# Fitting a minibinder to a DUF3194 protein

How can a binder satisfy hydrophobic side chains, charged groups and exposed backbone on one surface? The DUF3194 domain-containing protein from Methanosphaera poses this problem where a largely acidic helix runs beside a strand, with isoleucines lining the space between them.

Target sequence: MKALTEEEIDQIIDLAYNTAEETILKNMNKKDFEDINIQINLDSLENGFDIDIDISLDSDMPLDDDLSEKAVENSLKAIDEYIEKRNASTDD

Starting binder, 93 residues: SPLRPLPIPPETRRRILEEAAARGEISINDAFRIAAGFFDDLEERRGLQRIFNLEAYRFAREQPGGIPAGPLILTREDSLEFLNRLLDAAERQ

Folding the sequences together gives this model.
């Protein structure tokens, strides 16, 4: 896998954020939250990257115990799909 | 959803920078929390978080020695520089 470009890094960071947010808001409304914090930490490597997704939710309403975990899982899956399509297109 | 410009009143920028300066050495995440704390609207804070994710990566990559394995701790001067870049980027959306 070739090193990510700056544009690809921006796309991955934004994809991770949007996918996590969509998962959180699928069955809840924005008004149900006091705060939604989705932090994306990416470290670009020579032949790949590391990504860490840190989600903090503040709500007076009961949240499913695994909501943050599902949001992270969906974001990582979306990133995997992005990388699969990228690799197929670039013959890397 | 597309990012939208976040107007930053000059007084709000001044208060953010004064708060950060008063703390001295802080993590880049603490710098974000200071800025975000001046916005009551959830949509504004979410927009700021999206910009932060991009600008924090860029700022961290610029550090001598590259992106640290742990928290990025900023000097007072670097925290003010980062916050100005963050707020400028948020206004430019």
């Amino acid at each position: 896998m070739k090193a990510l470009t700056e544009e690809e890094i921006d796309q991955i960071i934004d994809l991770a954020y949007n996918t996590a947010e969509e998962t959180i808001l699928k069955n809840m409304n924005k008004k149900d939250f006091e705060d939604i914090n989705i932090q994306i930490n990416l470290d670009s490597l020579e032949n790949g990257f590391d990504i860490d997704i840190d989600i903090s939710l503040d709500s007076d309403m009961p949240l499913d115990d695994d909501l943050s975990e599902k949001a992270v899982e969906n974001s990582l899956k979306a990133i995997d799909e992005y990388i699969e399509k990228r690799n197929a297109s670039t013959d890397d | 959803s597309p990012l939208r410009p976040l107007p930053i009143p000059p007084e709000t920028r001044r208060r953010i920078l004064e708060e950060a300066a008063a703390r001295g050495e802080i993590s880049i995440n603490d710098a974000f929390r200071i800025a975000a704390g001046f916005f009551d609207d959830l949509e504004e804070r979410r927009g700021l978080q999206r910009i932060f994710n991009l600008e924090a990566y860029r700022f961290a990559r610029e550090q001598p020695g590259g992106i640290p394995a742990g928290p990025l701790i900023l000097t007072r001067e670097d925290s003010l520089e980062f916050l100005n870049r963050l707020l400028d980027a948020a206004e430019r959306q």

All structures here are predicted, and every binding outcome is computed from them rather than measured.

The binder meets the target mainly through its third helix. Each candidate is made from the best design so far, called the baseline, and compared with it.

## Q49N and R58H

Problem: In binder helix 3, Q49N shortens an amide side chain and R58H replaces arginine with histidine. How does the pair fare?

Solution: The candidate is predicted to bind better and becomes the baseline. Binder Asn49 stays against target Tyr17 but trades glutamine's hydrogen bond to target Asn37 for one to the backbone of Ile38. At binder position 58, a salt bridge to target Asp10 becomes a hydrogen bond. The shorter amide may suit the strand's edge, but neither edit can be credited alone.

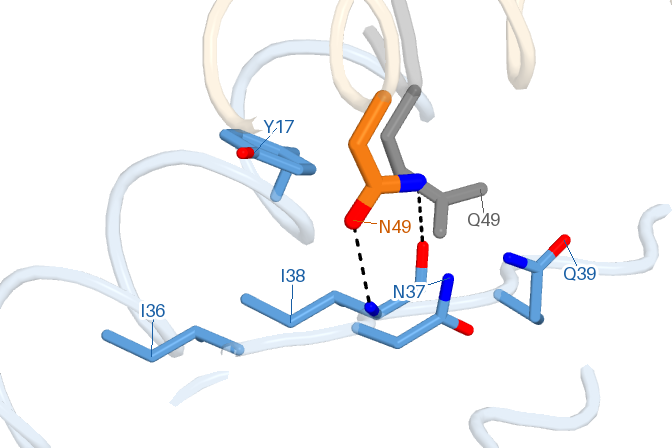
Q49N is shown with the old side chain gray, the new one orange and target residues, including Tyr17, Asn37 and Ile38, blue. These views use one predicted model apiece and draw its polar contacts as dashes; the discussion ignores those that don't recur across predictions.

## F32Y

Problem: What follows when F32Y adds a hydroxyl to a ring in binder helix 2?

Solution: The edit is predicted to be neutral and is not kept. Either ring only grazes target Asn37 and Gln39, and the hydroxyl gains no steady partner there.

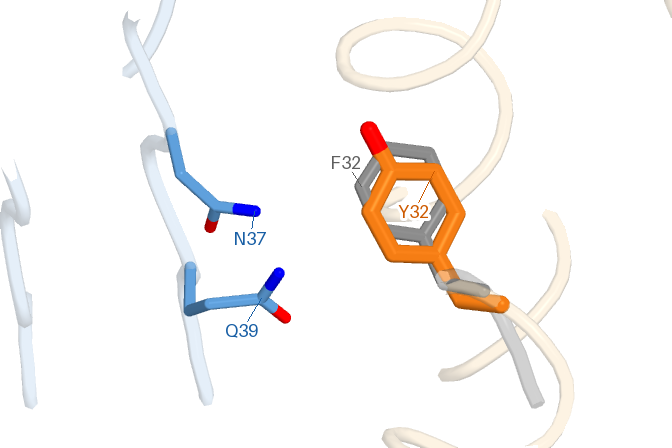
F32Y is shown beside target Asn37 and Gln39.

## E43Y

Problem: E43Y exchanges an acid in binder helix 3 for an aromatic ring. What is the effect?

Solution: The candidate is predicted to bind far worse, so the baseline stands. Binder Glu43 lies against target Lys30 and forms a salt bridge with it, which tyrosine cannot do. Losing that pairing is a plausible cause, but the edited binder cannot be placed reliably, so its contacts are unknown.

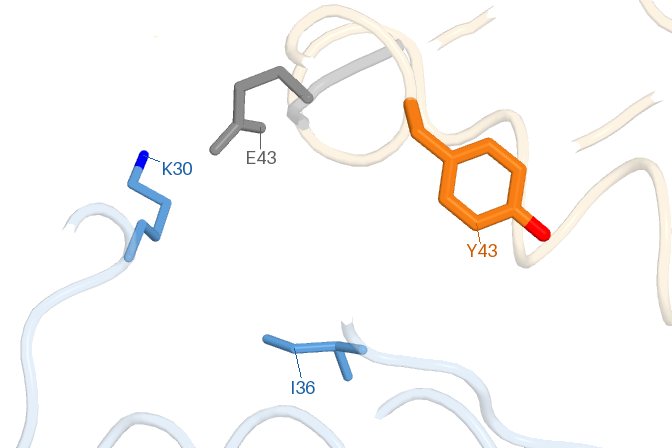
E43Y is overlaid on the baseline's pose near target Lys30 and Ile36.

## R50M

Problem: R50M keeps a long side chain in binder helix 3 but removes its charge. Does this help or hurt?

Solution: It is predicted to be strongly deleterious and is dropped. Binder Arg50 both rests on target Tyr17 and forms a salt bridge with Asp14, whereas methionine keeps only the ring contact. Binder Arg45 also loses its hydrogen bond to the backbone of target Glu34. Packing alone appears insufficient at position 50.

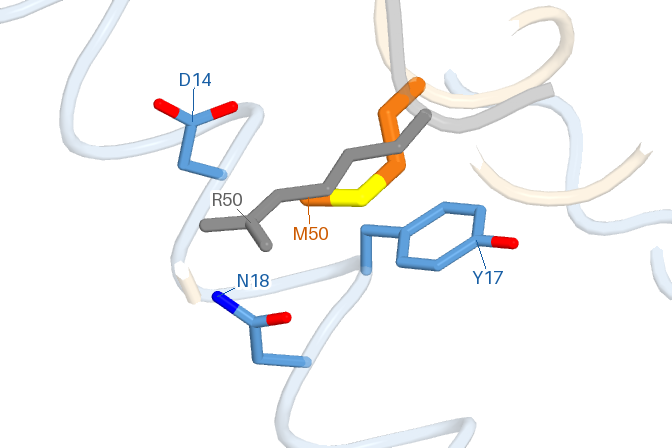
R50M is shown with target Asp14, Tyr17 and Asn18.

## E43Y and H58Y

Problem: What happens when E43Y and H58Y place tyrosines far apart along binder helix 3?

Solution: This candidate is predicted to bind far worse, and neither edit is kept. In the baseline, binder Glu43 pairs with target Lys30, and binder His58 hydrogen-bonds to target Asp10. No trustworthy arrangement emerges for the edited complex. Since E43Y alone is already very costly, the effect of H58Y remains unclear.

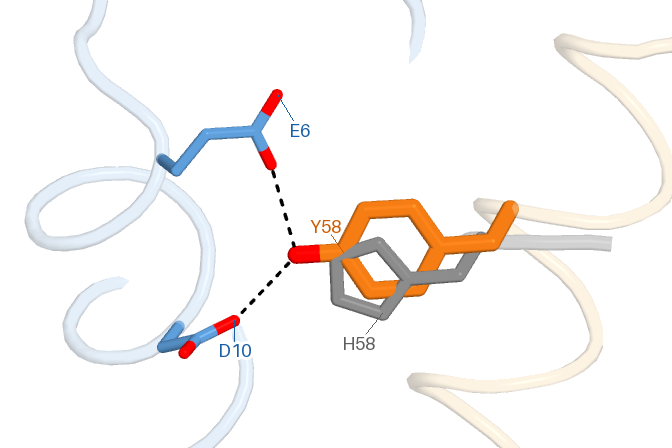
H58Y is shown near target Glu6 and Asp10.

## R61M

Problem: R61M puts methionine in place of an arginine late in binder helix 3. How does the design respond?

Solution: It is predicted to bind worse, so Arg61 stays. In the baseline this arginine only brushes target Ser44, and methionine finds no lasting contact. However, the whole binder shifts. Its Asn29 and Phe32 gain contacts with target Asn41 and Gln39, while its Leu42 leaves target Asp35 and its Glu43 loses the salt bridge to target Lys30. These distant losses may explain the cost, though the local contacts do not explain the shift.

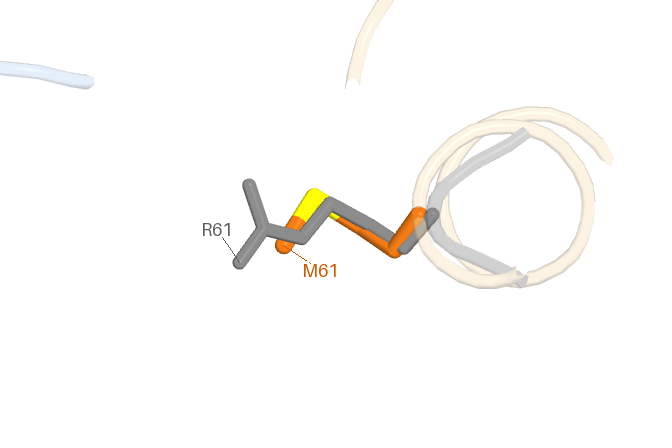
R61M is shown with the old binder laid onto the new pose and no target residue close enough to draw.

## L54I

Problem: L54I moves a side-chain branch closer to the backbone of binder helix 3. Does that matter?

Solution: The edit is predicted to be beneficial and joins the baseline. Binder Leu54 touches target Asp10 and Ile13, while Ile54 touches only Ile13. Isoleucine may fit the hydrophobic neighbour without crowding a carboxylate that prefers water or polar partners.

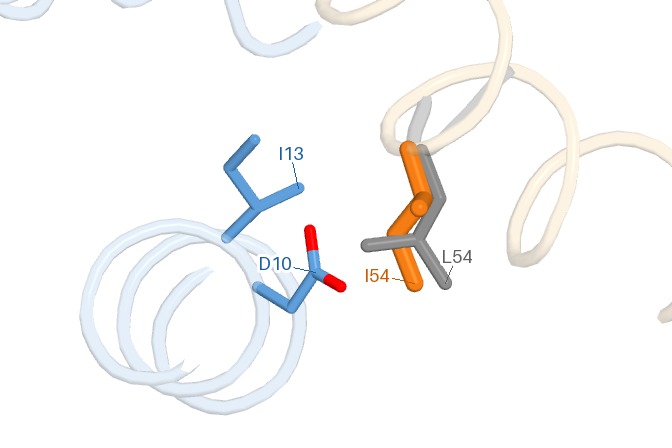
L54I is shown with target Asp10 and Ile13.

## F52Y

Problem: What does F52Y do by giving a phenylalanine in binder helix 3 a hydroxyl?

Solution: Predicted binding is about the same, and Phe52 remains. The ring's contact with target Gln39 becomes marginal, while binder Asn53 settles against that same glutamine. The two changes may offset each other.

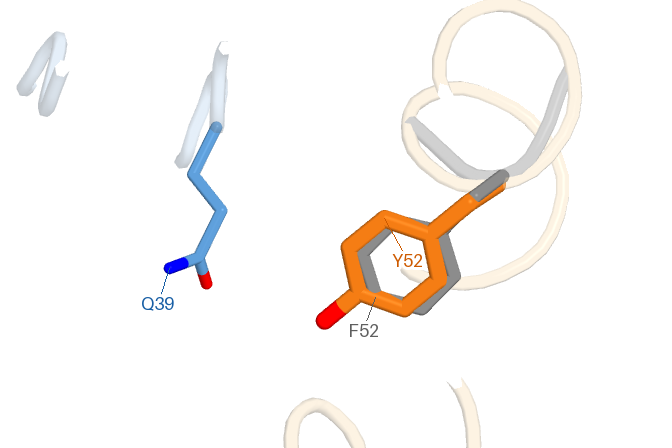
F52Y is shown beside target Gln39.

## Y57R

Problem: Y57R replaces a ring in binder helix 3 with a flexible, positive side chain. How does it compare?

Solution: The candidate is predicted to bind worse and is set aside. Binder Tyr57 covers a hydrophobic patch formed by target Ile9, Ile13 and Leu42. Arginine still reaches the isoleucines, adds a salt bridge to target Glu6 and hydrogen-bonds to the backbone of target Leu42. However, the packing against that leucine is lost, as is binder Ile67's contact with target Asp43. The new polar bonds apparently do not repay the loss of tyrosine's fit.

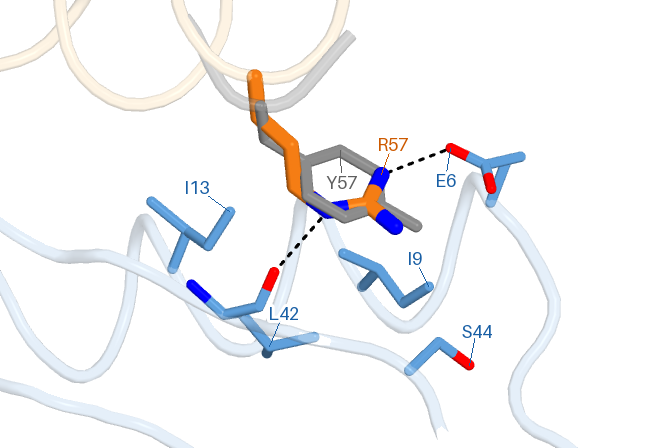
Y57R is shown among target Glu6, Ile9, Ile13 and Leu42.

## Y57F

Problem: Y57F keeps the ring at the same binder position and removes only the hydroxyl. What results?

Solution: The edit is predicted to be deleterious, so Tyr57 is retained. Phenylalanine meets target Ile9, Ile13 and Leu42 just as tyrosine does. The hydroxyl seems to matter, but the contacts do not show why.

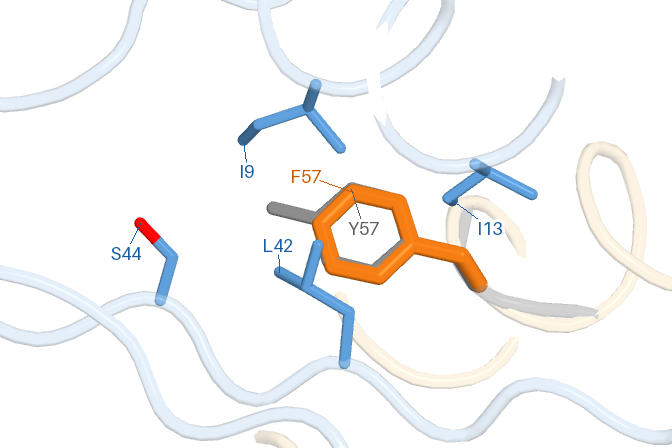
Y57F is shown with target Ile9, Ile13, Leu42 and Ser44.

## R46M

Problem: R46M swaps an arginine early in binder helix 3 for uncharged methionine. What is the outcome?

Solution: The candidate is predicted to bind better and becomes the baseline. Binder Arg46 forms a salt bridge with target Glu21 but also sits near the positive charge of target Lys30. Methionine gives up the bridge and nestles against target Glu21, Lys30 and Ile36, while its backbone keeps the hydrogen bond to target Tyr17. Relief of repulsion and added nonpolar contact probably outweigh the lost charge pair.

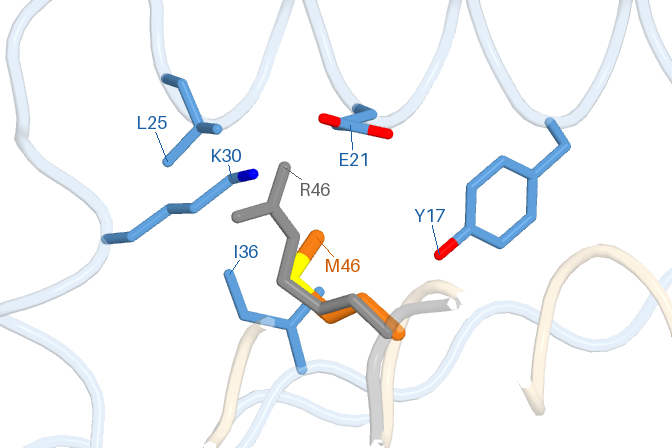
R46M is shown among target Tyr17, Glu21, Lys30 and Ile36.

## L3P

Problem: What comes of L3P, which introduces proline into a loop near the binder's N-terminus?

Solution: It is predicted to be neutral and is not carried forward. Neither residue engages the target consistently, so restricting the backbone here probably has little bearing on the interface.

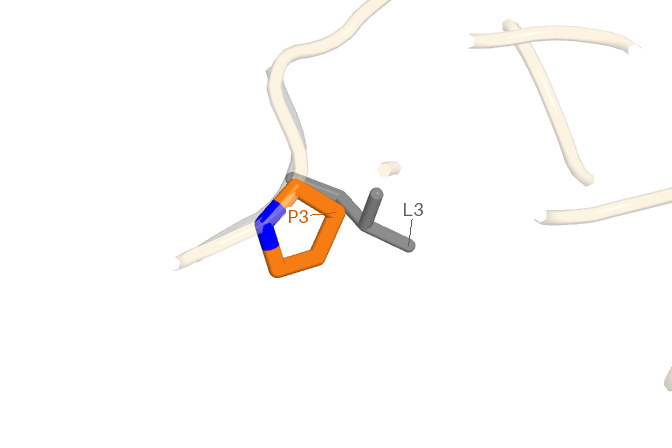
L3P is shown with no target residue near enough to draw.

## E43D

Problem: E43D shortens an acidic side chain in binder helix 3 by one carbon. How does this candidate do?

Solution: It is predicted to bind about as well, and the baseline keeps Glu43. Aspartate no longer lies along target Lys30 but preserves the salt bridge. Together with E43Y, this suggests that charge matters more here than side-chain length.

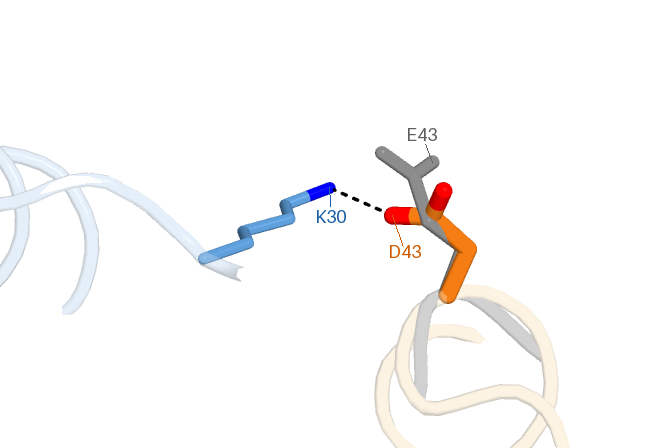
E43D is shown beside target Lys30.

## F38L

Problem: Does F38L, an aromatic-to-aliphatic edit in binder helix 2, alter the prediction?

Solution: The edit is predicted to be neutral, leaving the baseline as it is. Neither side chain has a stable target contact. Binder Phe52 loses its contact with target Gln39, at no evident cost.

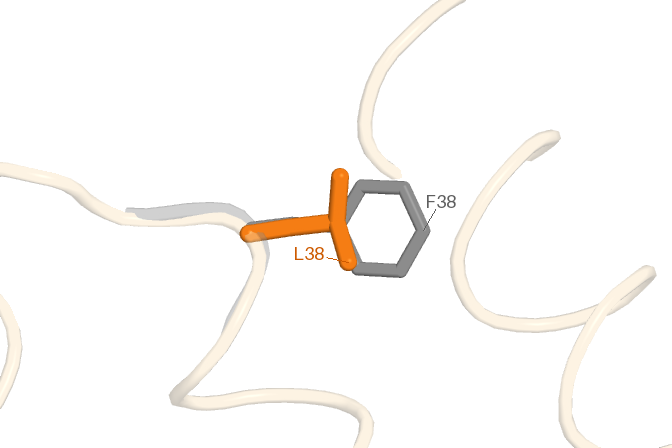
F38L is shown with no target residue within drawing range.

## N49W

Problem: N49W replaces a small amide in binder helix 3 with a large indole. What does the extra bulk do?

Solution: The candidate is predicted to bind worse, so Asn49 stays. Both residues touch target Tyr17, Asn37 and Ile38, and tryptophan also reaches Gln39. Its hydrogen bond, however, goes to target Asn37 instead of the Ile38 backbone, as the original glutamine's does. That backbone bond may be worth more than a broader contact surface.

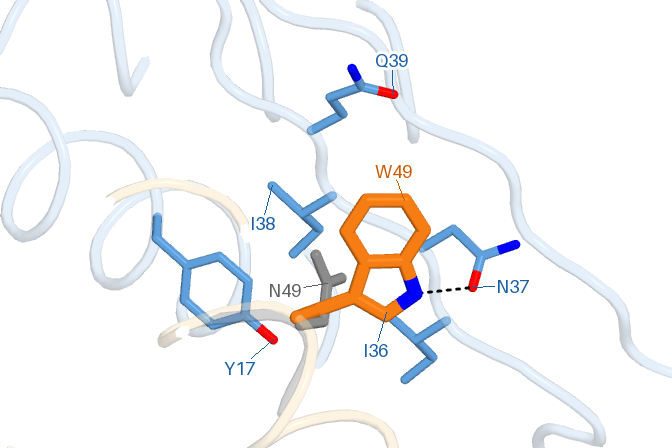
N49W is shown with target Tyr17, Asn37, Ile38 and Gln39.

## E43D and R50K

Problem: E43D and R50K change two side chains in binder helix 3 while conserving their charges. How does the combination fare?

Solution: The pair is predicted to be neutral and is not adopted. Binder Asp43 maintains glutamate's pairing with target Lys30. Binder Lys50, like arginine, bridges to target Asp14 and leans on Tyr17, and it adds a hydrogen bond to target Asn18. Elsewhere, binder Phe52 slips off target Gln39. The contrast with R50M suggests that positive charge is the main requirement at position 50.

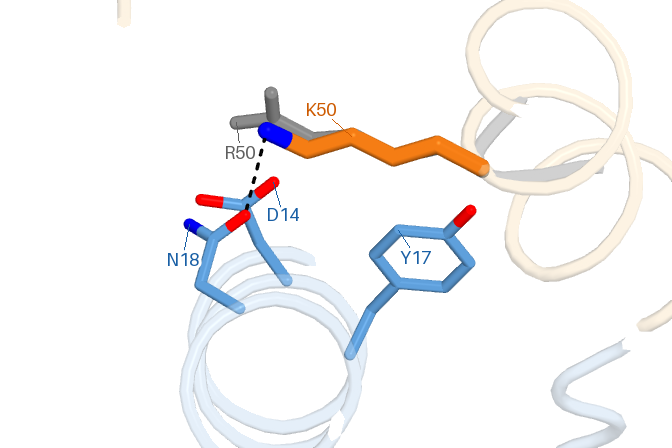
R50K is shown with target Asp14, Tyr17 and Asn18.

## R23E

Problem: What is the effect of R23E, a charge reversal in binder helix 1?

Solution: Predicted binding is essentially unchanged, and the edit is left out. Neither arginine nor glutamate holds a contact with the target, which likely explains why either charge is tolerated.

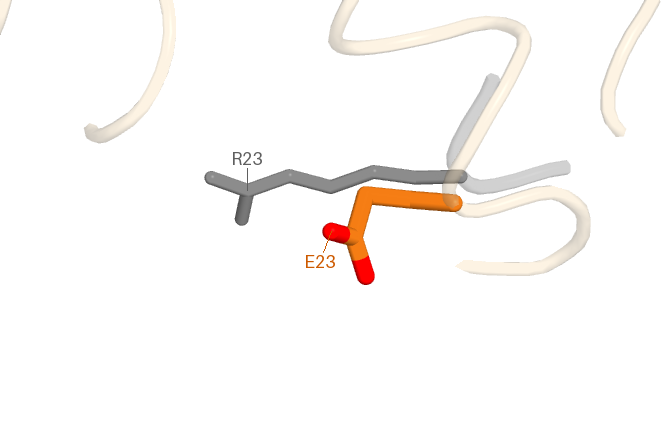
R23E is shown without target residues, as none lies close enough.

## The final design and what the target favors

The best design carries Q49N, R58H, L54I and R46M. It is predicted to bind far better than the starting binder, and its interface is modelled with confidence.

Final sequence: SPLRPLPIPPETRRRILEEAAARGEISINDAFRIAAGFFDDLEERMGLNRIFNIEAYHFAREQPGGIPAGPLILTREDSLEFLNRLLDAAERQ

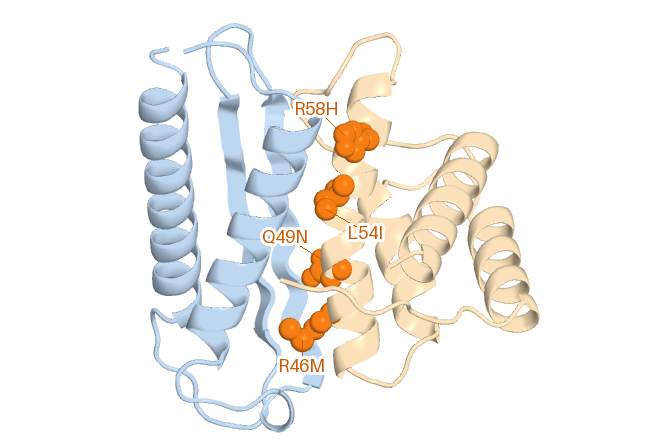
The final complex is shown with the target pale blue, the binder pale orange and the side chains that differ from the start as orange spheres.

The predictions favor an interface carried by binder helix 3, with polar side chains reaching the backbone of the target's strand. Binder Asn49 hydrogen-bonds to target Ile38, binder Asn53 to target Ile38 and Ile40, and binder Arg45 to target Glu34, although the last two positions are untested by edits.

For packing, the predictions favor methionine at binder position 46, between the opposite charges of target Glu21 and Lys30, isoleucine at 54 against target Ile13, and tyrosine at 57 over target Ile9, Ile13 and Leu42. For charge pairing, they favor glutamate or aspartate at binder position 43 facing target Lys30, and arginine or lysine at 50 facing target Asp14. Binder His58 offers target Asp10 a polar partner, though its own contribution is unresolved.

The same predictions argue against removing the charge at binder positions 43, 50 or 61, putting tryptophan at 49, or replacing Tyr57 even with phenylalanine. A salt bridge appears most useful when it neither brings like charges together nor displaces a well-fitted side chain.